# An antibody Fv against a cyanobacterial XRE regulator

A tryptophan, the only aromatic residue in the binding site, lay in a helix just ahead of an acidic loop. The target was an XRE family transcriptional regulator from Cyanophyceae, possibly one domain of it. All structures and binding changes came from a computational model, and none was measured.

Target: MYASLPRRQRKRHHRVDEIKVLPLEPSEFCKRWVDMPPEERGYYKVCVKAPAAATGLSERTVQGWGKNFEKRPDYVLNILRKEDILNQIRKLVLPPDAIKE

Starting Fv: VH: QVQLLESGGKLVKPGGSLRLSCAASGFNIGNYMMIWIRQAPGKGLEWISYIGAQIHVTIYADSLMGRFTISRDNAKNSLYLQMNSLRTEDTAVYYCARRYYDPSSSDRHRRYIEHWGQGTLVTVSS VL: DIVMTQSPLSLPVTPGEPASISCRSSQSLLNSNGYSNLEWYLQKPGQSPQLLIYLVSNRFSGVPDRFSGSGSGTDFTLKISRVEAEDAGVYYCMQSGSLPNTFGGGTKVEIK

In silico complex, binder last:
């Protein structure tokens, strides 16, 4: 199932490029996937772990992006968007022993 | 019905290793923060480790000194706790538990431990 | 770490009478959005713990209305309006607004 976007783009050789329209900032990635509300004490320390795990970068590297991740390299945005999509797909997959009925 | 069933608790000698398992049913274990909590005989409750939902973020109590590793196998819908260098003070009933938290909900402030397993007893003794 | 202190440690209660359990935190549990992540759990004899109350005062599904929670800041209370035999066990408060999450030492409610 493909997300429907209101914008139209010219047809290109590789239509997959349309999926890349919506980069994802590390702060928003954390809001979606860290099991802690952003308003709670200790959020940043846990939050650093999520982009590090998603990108394969060290926690020290991610800490270097600042408290709001404002100094992040541009290339991580597409990595985080792709991981966000994969996580949403994983949520739809039932474990082998799940009860349907 | 959501169920959590721990197994693997037994008598081990100090310095030994043991792996606990927690089989989940009725839900996808990868969608929830899963936790291990222990209770020494006659004592209160102590959280010991968490593993995040979709992101493999793990957090441990400092008192464990790096001796325990939490992990999850989504294909088997199971949670694990690998315990190394066991000490007599690690003697406890170990519970796995599921934490409710939904970051996409308008009620994202709700967090609580909604389901607990039955527990498995680990005894560390000479 | 936030230390959670419960009192009393033991609470003998006559069936049908009220009970009150106190929980105090070493730091305020109020977060910037106005919520306090304070929960109450009951561990009946020989059982695993079960959730009673979350966010200070909200009863979890299936919890009888004789249980009520209140409090703010650092001071919280669980009340049982009319204690029944099945209410016996150890009650724990827990804070879940800061890592590590921490439990109170427990209050053993005994039916006389």
């Amino acid at each position: 199932m493909y997300a429907s976007l209101p914008r139209r783009q010219r047809k290109r050789h590789h239509r997959v490029d349309e999926i890349k329209v919506l980069p994802l900032e590390p702060s928003e990635f954390c809001k979606r996937w860290v099991d802690m509300p952003p308003e709670e004490r200790g959020y940043y320390k846990v939050c650093v772990k999520a982009p590090a795990a998603a990108t394969g970068l060290s926690e020290r590297t991610v800490q270097g992006w600042g408290k709001n991740f404002e100094k992040r390299p541009d290339y991580v945005l597409n990595i985080l968007r792709k991981e966000d999509i994969l996580n949403q797909i994983r949520k739809l997959v039932l474990p082998p022993d799940a009860i349907k009925e | 019905q959501v169920q959590l069933l721990e197994s693997g608790g037994k008598l081990v000698k100090p310095g030994g290793s043991l792996r606990l398992s927690c089989a989940a049913s009725g839900f996808n274990i990868g969608n929830y923060m899963m936790i291990w909590i222990r209770q020494a005989p006659g004592k209160g409750l102590e959280w010991i480790s968490y593993i995040g939902a979709q992101i493999h973020v793990t957090i441990y109590a400092d008192s464990l000194m790096g001796r325990f590793t939490i992990s999850r196998d989504n294909a088997k819908n199971s949670l694990y706790l690998q315990m190394n260098s066991l000490r007599t003070e690690d003697t406890a009933v170990y519970y796995c538990a599921r934490r409710y938290y939904d970051p996409s909900s308008s009620d994202r402030h709700r967090r609580y431990i909604e389901h607990w397993g039955q527990g498995t007893l680990v005894t560390v003794s000479s | 770490d936030i230390v959670m202190t419960q009192s009393p440690l033991s609470l003998p209660v006559t069936p049908g009478e009220p009970a009150s359990i106190s929980c105090r935190s070493s730091q305020s549990l109020l977060n910037s959005n106005g919520y306090s992540n304070l929960e109450w759990y009951l561990q009946k004899p020989g059982q695993s713990p079960q959730l009673l109350i979350y966010l200070v005062s909200n009863r979890f599904s299936g919890v009888p209305d004789r249980f009520s929670g209140s409090g703010s800041g650092t001071d919280f209370t669980l009340k049982i309006s009319r204690v029944e035999a099945e209410d016996a066990g150890v009650y724990y408060c827990m804070q879940s607004g800061s890592l590590p999450n921490t439990f109170g030492g427990g209050t053993k409610v005994e039916i006389k």

Numbering is sequential along each chain. HC and LC mark the antibody's heavy and light chains; unprefixed residues belong to the target. Each design was built on and compared with the baseline, the best design up to that point.

## The heavy-chain loops and CDR-L3

HC N28F (CDR-H1) with HC A53K (CDR-H2) left predicted affinity about level, and neither was kept. HC Phe28 retained packing on Pro95, with a backbone hydrogen bond to Asp97 replacing the asparagine's bond to Val93. HC Lys53 added a salt bridge to Asp35, but packing on Asn87 and Arg32 was lost elsewhere.

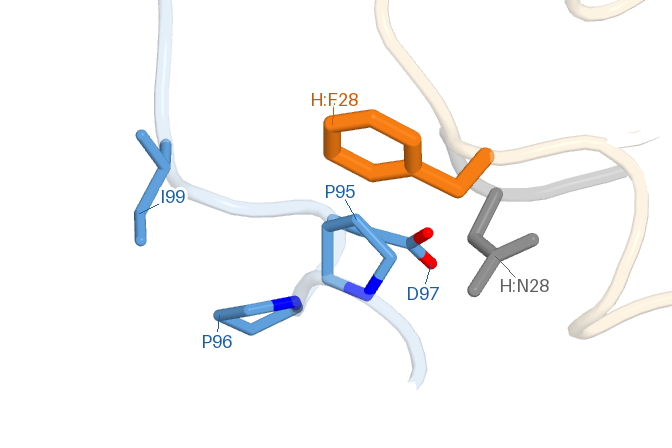
HC N28F near Pro95 and Asp97, old binder overlaid on the new pose, with the old side chain gray, the new orange and target residues blue. These views use one predicted model apiece and draw its polar contacts as dashes; some don't hold up in repeat predictions, and the text doesn't count them.

HC Y101D (CDR-H3) with LC L99K (CDR-L3) was predicted to be severely damaging. HC Tyr101 had rested against Asp35, Met36 and Pro37, and LC Leu99 against Met36. The new complex could not be modelled reliably, although a carboxylate beside Asp35 and a charge beside nonpolar Met36 were both plausible liabilities.

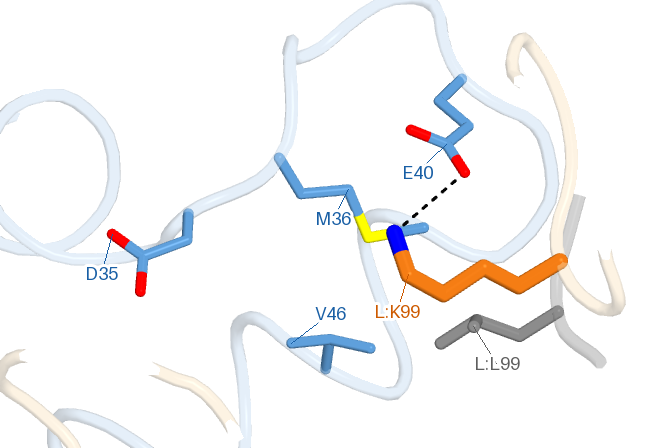
LC L99K with Asp35, Met36, Glu40 and Val46.

With HC H109N (CDR-H3) and LC G97S (CDR-L3), predicted affinity rose, and this design became the baseline. LC Gly97 had only grazed Glu40 and Arg41, whereas serine formed a main-chain hydrogen bond with Arg41, perhaps by steadying the loop. HC 109 made no lasting contact either way, though HC Arg99 gained a salt bridge to Glu40.

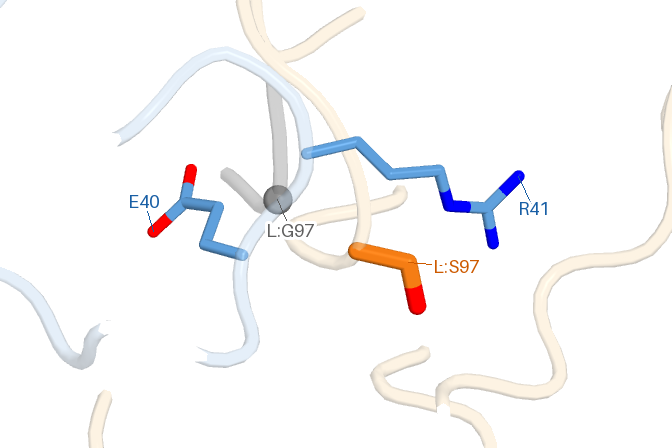
LC G97S beside Glu40 and Arg41.

With HC Q54L (CDR-H2) and LC N101G (CDR-L3), predicted affinity fell. Leucine kept the glutamine's packing on Trp33 and Lys91, trading Asn87 for Arg90. Glycine gave up the hydrogen bond from LC Asn101 to Glu40, and HC Arg108 lost its bridge to Glu39, suggesting a looser hold on the acidic loop.

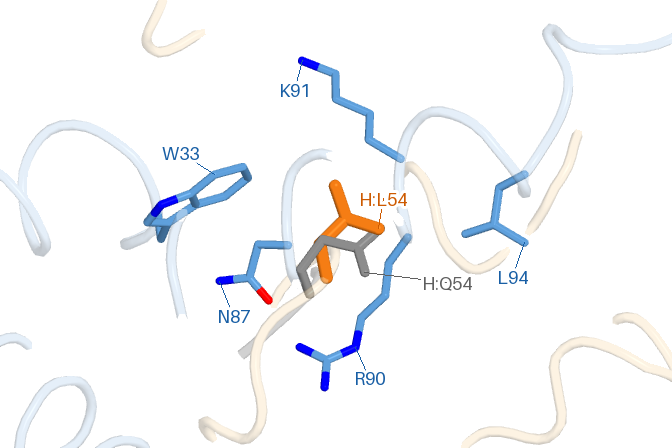
HC Q54L among Trp33, Asn87, Arg90 and Lys91.

## The light chain around Arg41

LC N31K (CDR-L1) with LC S96Y (CDR-L3) was computed to be unfavorable. LC Asn31 had hydrogen-bonded to Arg41 and the Glu39 backbone; lysine merely lay against Glu39, despite its complementary charge. Tyrosine, like serine, scarcely reached Glu40. Heavy-chain salt bridges to both glutamates also disappeared.

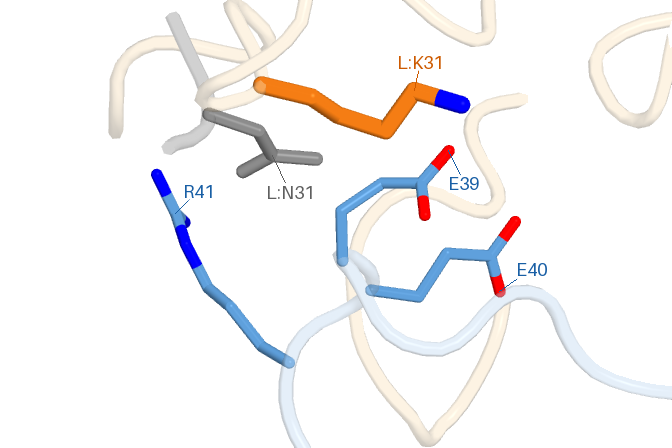
LC N31K with Glu39, Glu40 and Arg41.

Predicted affinity decreased sharply with LC S97E and S98W in CDR-L3. The serines had supplied a backbone bond and packing to Arg41. No dependable pose emerged, so crowding by the larger side chains remained a conjecture.

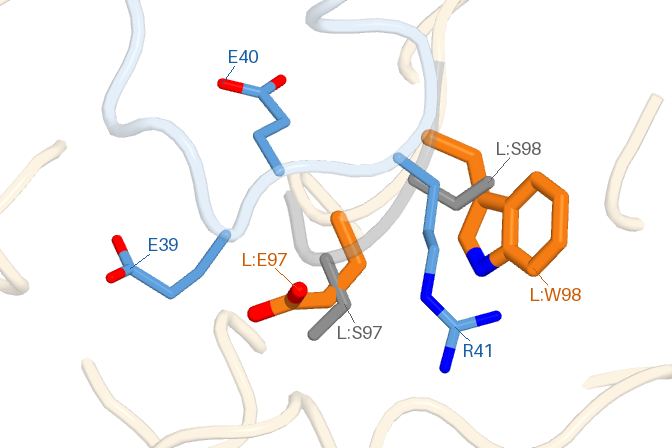
LC S97E and S98W near Glu39, Glu40 and Arg41.

HC N31D (CDR-H1) with LC S98E (CDR-L3) was computed to be strongly unfavorable. HC 31 lost a marginal contact with Lys91, and LC Glu98 packed on Arg41 as serine had, without forming a salt bridge. LC Leu99 lost its backbone bond to Arg41 and HC Arg108 left Pro37 and Glu39, so the cost may have been indirect.

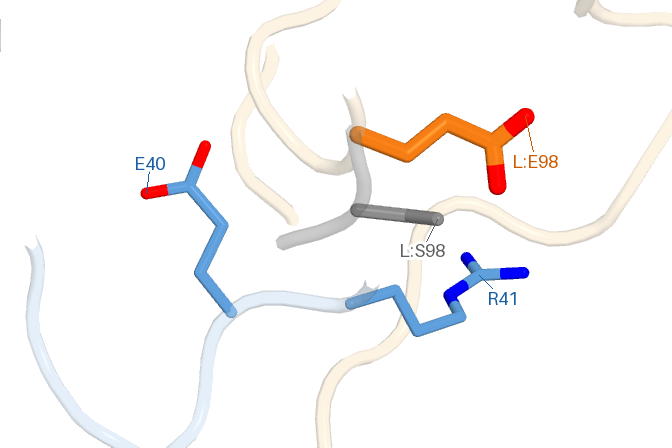
LC S98E beside Glu40 and Arg41.

## Around Asp35 and Met36

HC G52M and H56N in CDR-H2 were together predicted to be advantageous and were carried forward. Glycine had hardly reached Asp35, whereas methionine lay across Val34, Asp35 and Met36. HC 56 made no steady contact before or after. The flexible, nonpolar methionine probably filled vacant space, outweighing lost contacts with Ala50, Pro37 and Glu40.

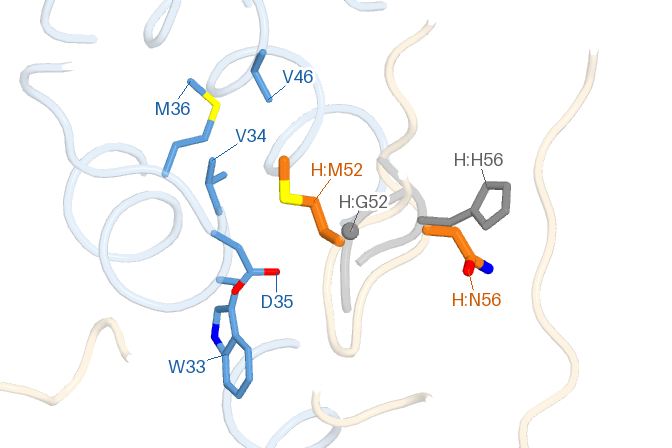
HC G52M and H56N with Trp33, Val34, Asp35 and Met36.

LC S98D with L99E in CDR-L3 was predicted to be tolerated, but was not adopted. The pose shifted: LC Asp98 left Arg41 for a salt bridge with Lys45, and LC Glu99 exchanged Met36 and Arg41 for Lys45 and Val46. New CDR-L1 contacts apparently offset the loss of CDR-H1 bonds to Pro95 and Asp97.

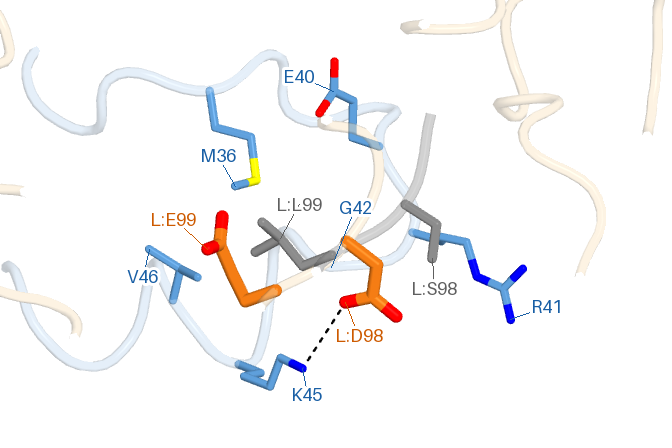
LC L99E and S98D with Met36, Arg41, Lys45 and Val46.

Predicted affinity barely moved with HC Y101N and R111K in CDR-H3, and the baseline stood. A hydrogen bond to Asp35 replaced the tyrosine's broad packing, while lysine preserved the arginine's contact with Pro37 and bridge to Glu40. An aromatic ring at HC 101 thus seemed dispensable.

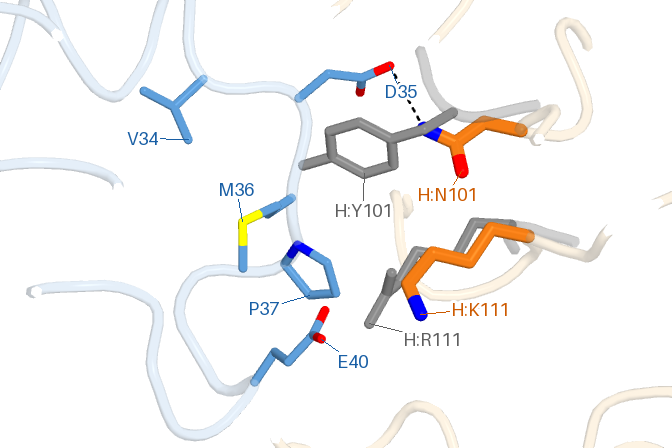
HC Y101N and R111K with Asp35, Pro37 and Glu40.

HC Y101R (CDR-H3) with LC N33A (CDR-L1) increased predicted affinity, giving a new baseline. Arginine exchanged the tyrosine's packing for a salt bridge to Asp35, and alanine still touched Glu39. HC Arg108 gained hydrogen bonds to the Lys31 and Val34 backbones, while HC Met33 and Ala53 released Asp35. Charge complementarity probably contributed, although neither swap was tested alone.

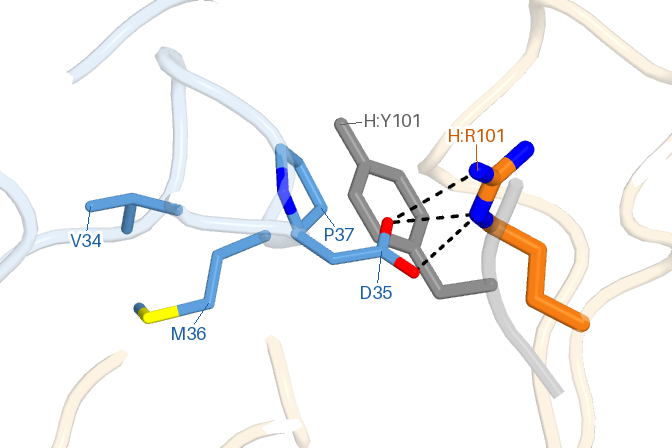
HC Y101R with Val34, Asp35, Met36 and Pro37.

## Asp97, the helices and the acidic loop

HC Y32Q (CDR-H1) with LC S36T (CDR-L1) was computed to be neutral and was set aside. Glutamine lost the tyrosine's hydrogen bond and packing with Asp97, suggesting that these mattered little. Neither residue at LC 36 engaged the target steadily.

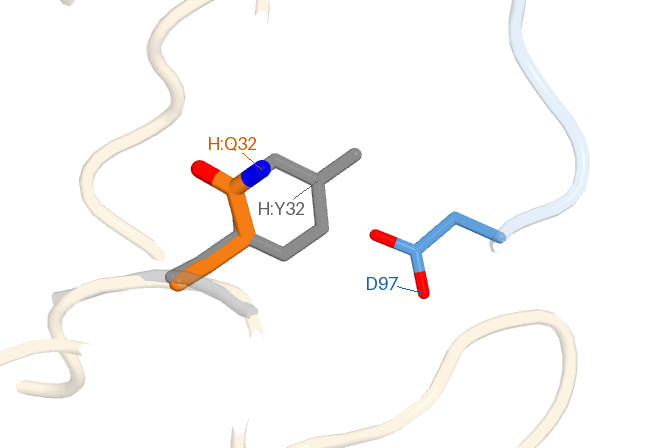
HC Y32Q near Asp97.

HC Y32R (CDR-H1) with LC S96G (CDR-L3) left predicted affinity essentially unchanged and was not retained. Arginine replaced the tyrosine's contacts with a salt bridge to Asp97, while LC 96 still only brushed Glu40. Water may have screened the new charge pair.

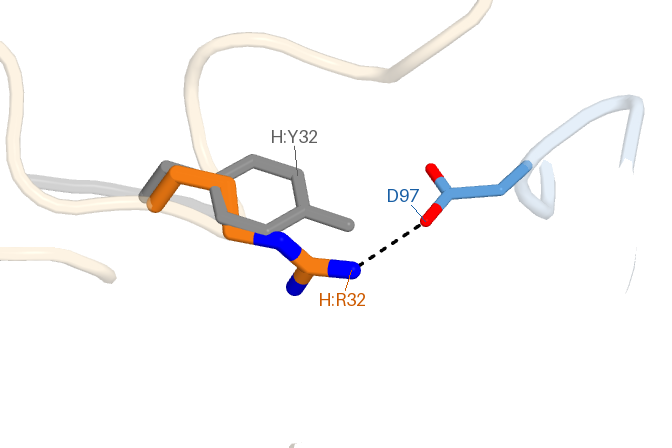
HC Y32R near Asp97.

HC Q54V (CDR-H2) with LC S96A (CDR-L3) was predicted to be tolerated, leaving the baseline in place. Valine maintained packing on Trp33 and Lys91 and added Asn87, so the glutamine's amide appeared unnecessary. LC 96 stayed at the fringe of Glu40.

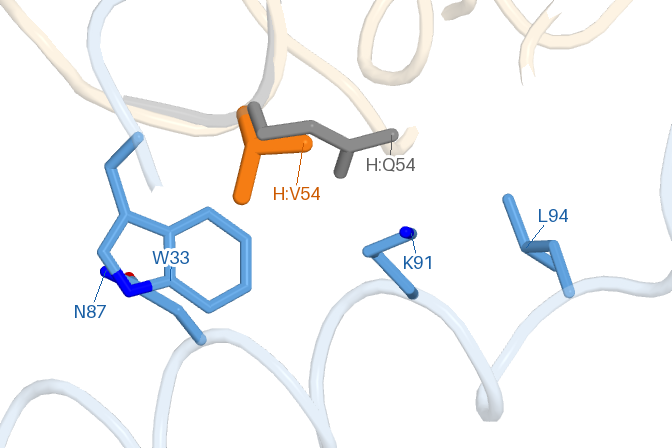
HC Q54V among Trp33, Asn87 and Lys91.

Predicted affinity decreased with HC V57L (CDR-H2) and HC R101H (CDR-H3). Leucine kept Lys49 but exchanged Ala50 for Val34. Histidine, shorter than arginine and mostly uncharged, lost the Asp35 salt bridge, a likely cost, and HC Asn109 lost its contacts with Pro37 and Glu39.

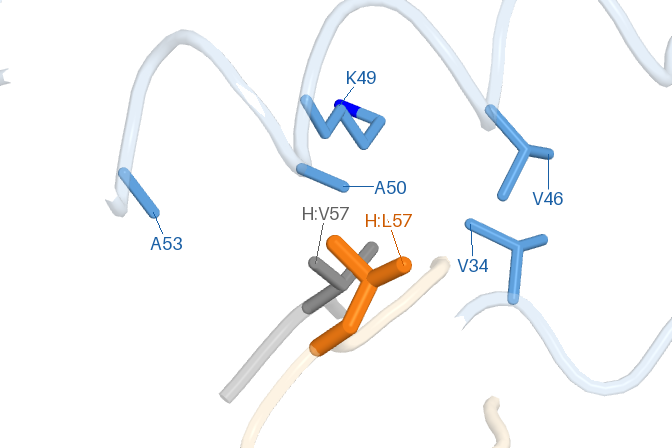
HC V57L with Val34, Lys49 and Ala50.

With HC G26Y (CDR-H1) and LC S97R (CDR-L3), predicted affinity fell steeply. HC 26 stayed marginal to Asp97. LC Arg97 lost the serine's backbone bond to Arg41 and only skimmed Glu39 and Glu40. HC Arg101 and Arg108 both lost their bridges to Asp35, for which a new one from HC Arg99 apparently did not compensate.

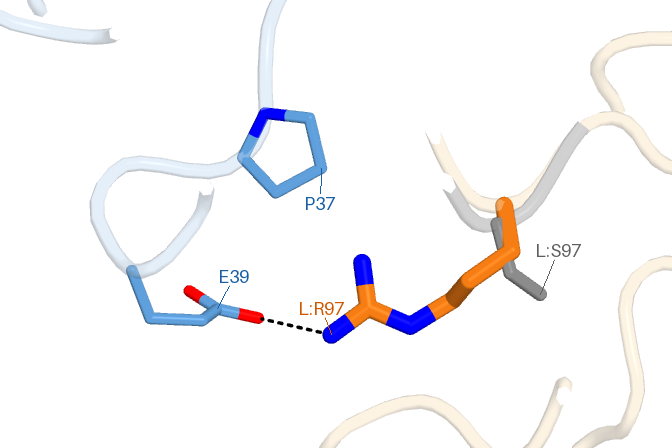
LC S97R near Pro37 and Glu39, with the old binder overlaid on the new pose.

## What the target wants

The best design carried HC G52M, H56N, Y101R and H109N with LC N33A and G97S. Its predicted affinity was far above the starting Fv's, and its interface was modelled with confidence.

Final Fv: VH: QVQLLESGGKLVKPGGSLRLSCAASGFNIGNYMMIWIRQAPGKGLEWISYIMAQINVTIYADSLMGRFTISRDNAKNSLYLQMNSLRTEDTAVYYCARRYRDPSSSDRNRRYIEHWGQGTLVTVSS VL: DIVMTQSPLSLPVTPGEPASISCRSSQSLLNSAGYSNLEWYLQKPGQSPQLLIYLVSNRFSGVPDRFSGSGSGTDFTLKISRVEAEDAGVYYCMQSSSLPNTFGGGTKVEIK

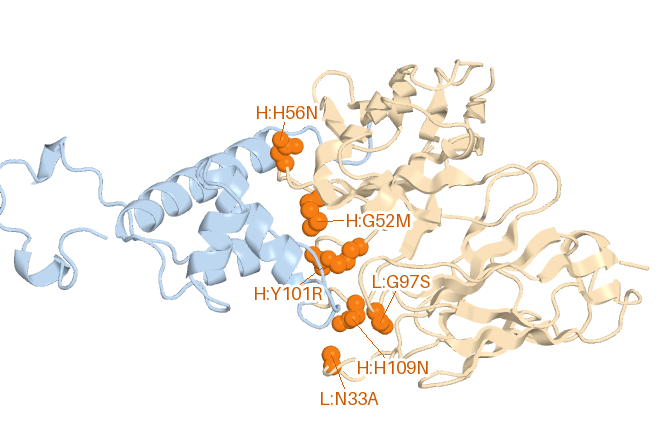
The final complex, target pale blue and binder pale orange, with side chains that differ from the start as orange spheres.

The predictions favored positive charge against the acidic loop: HC Arg101 and Arg108 at Asp35, and arginine or lysine at HC 111 for Glu40. They also favored nonpolar cover from HC Met52 over Val34 to Met36, a small serine at LC 97 bonding to the Arg41 backbone, and retention of LC Asn31 and Asn101. HC 54 could meet Trp33 with glutamine or valine, and HC 32 was permissive.

Swaps were always paired, so individual attributions remained inferences. With that caveat, the predictions argued against aspartate at HC 101, long charged residues at LC 97, and changes that loosened CDR-H3 from the acidic loop.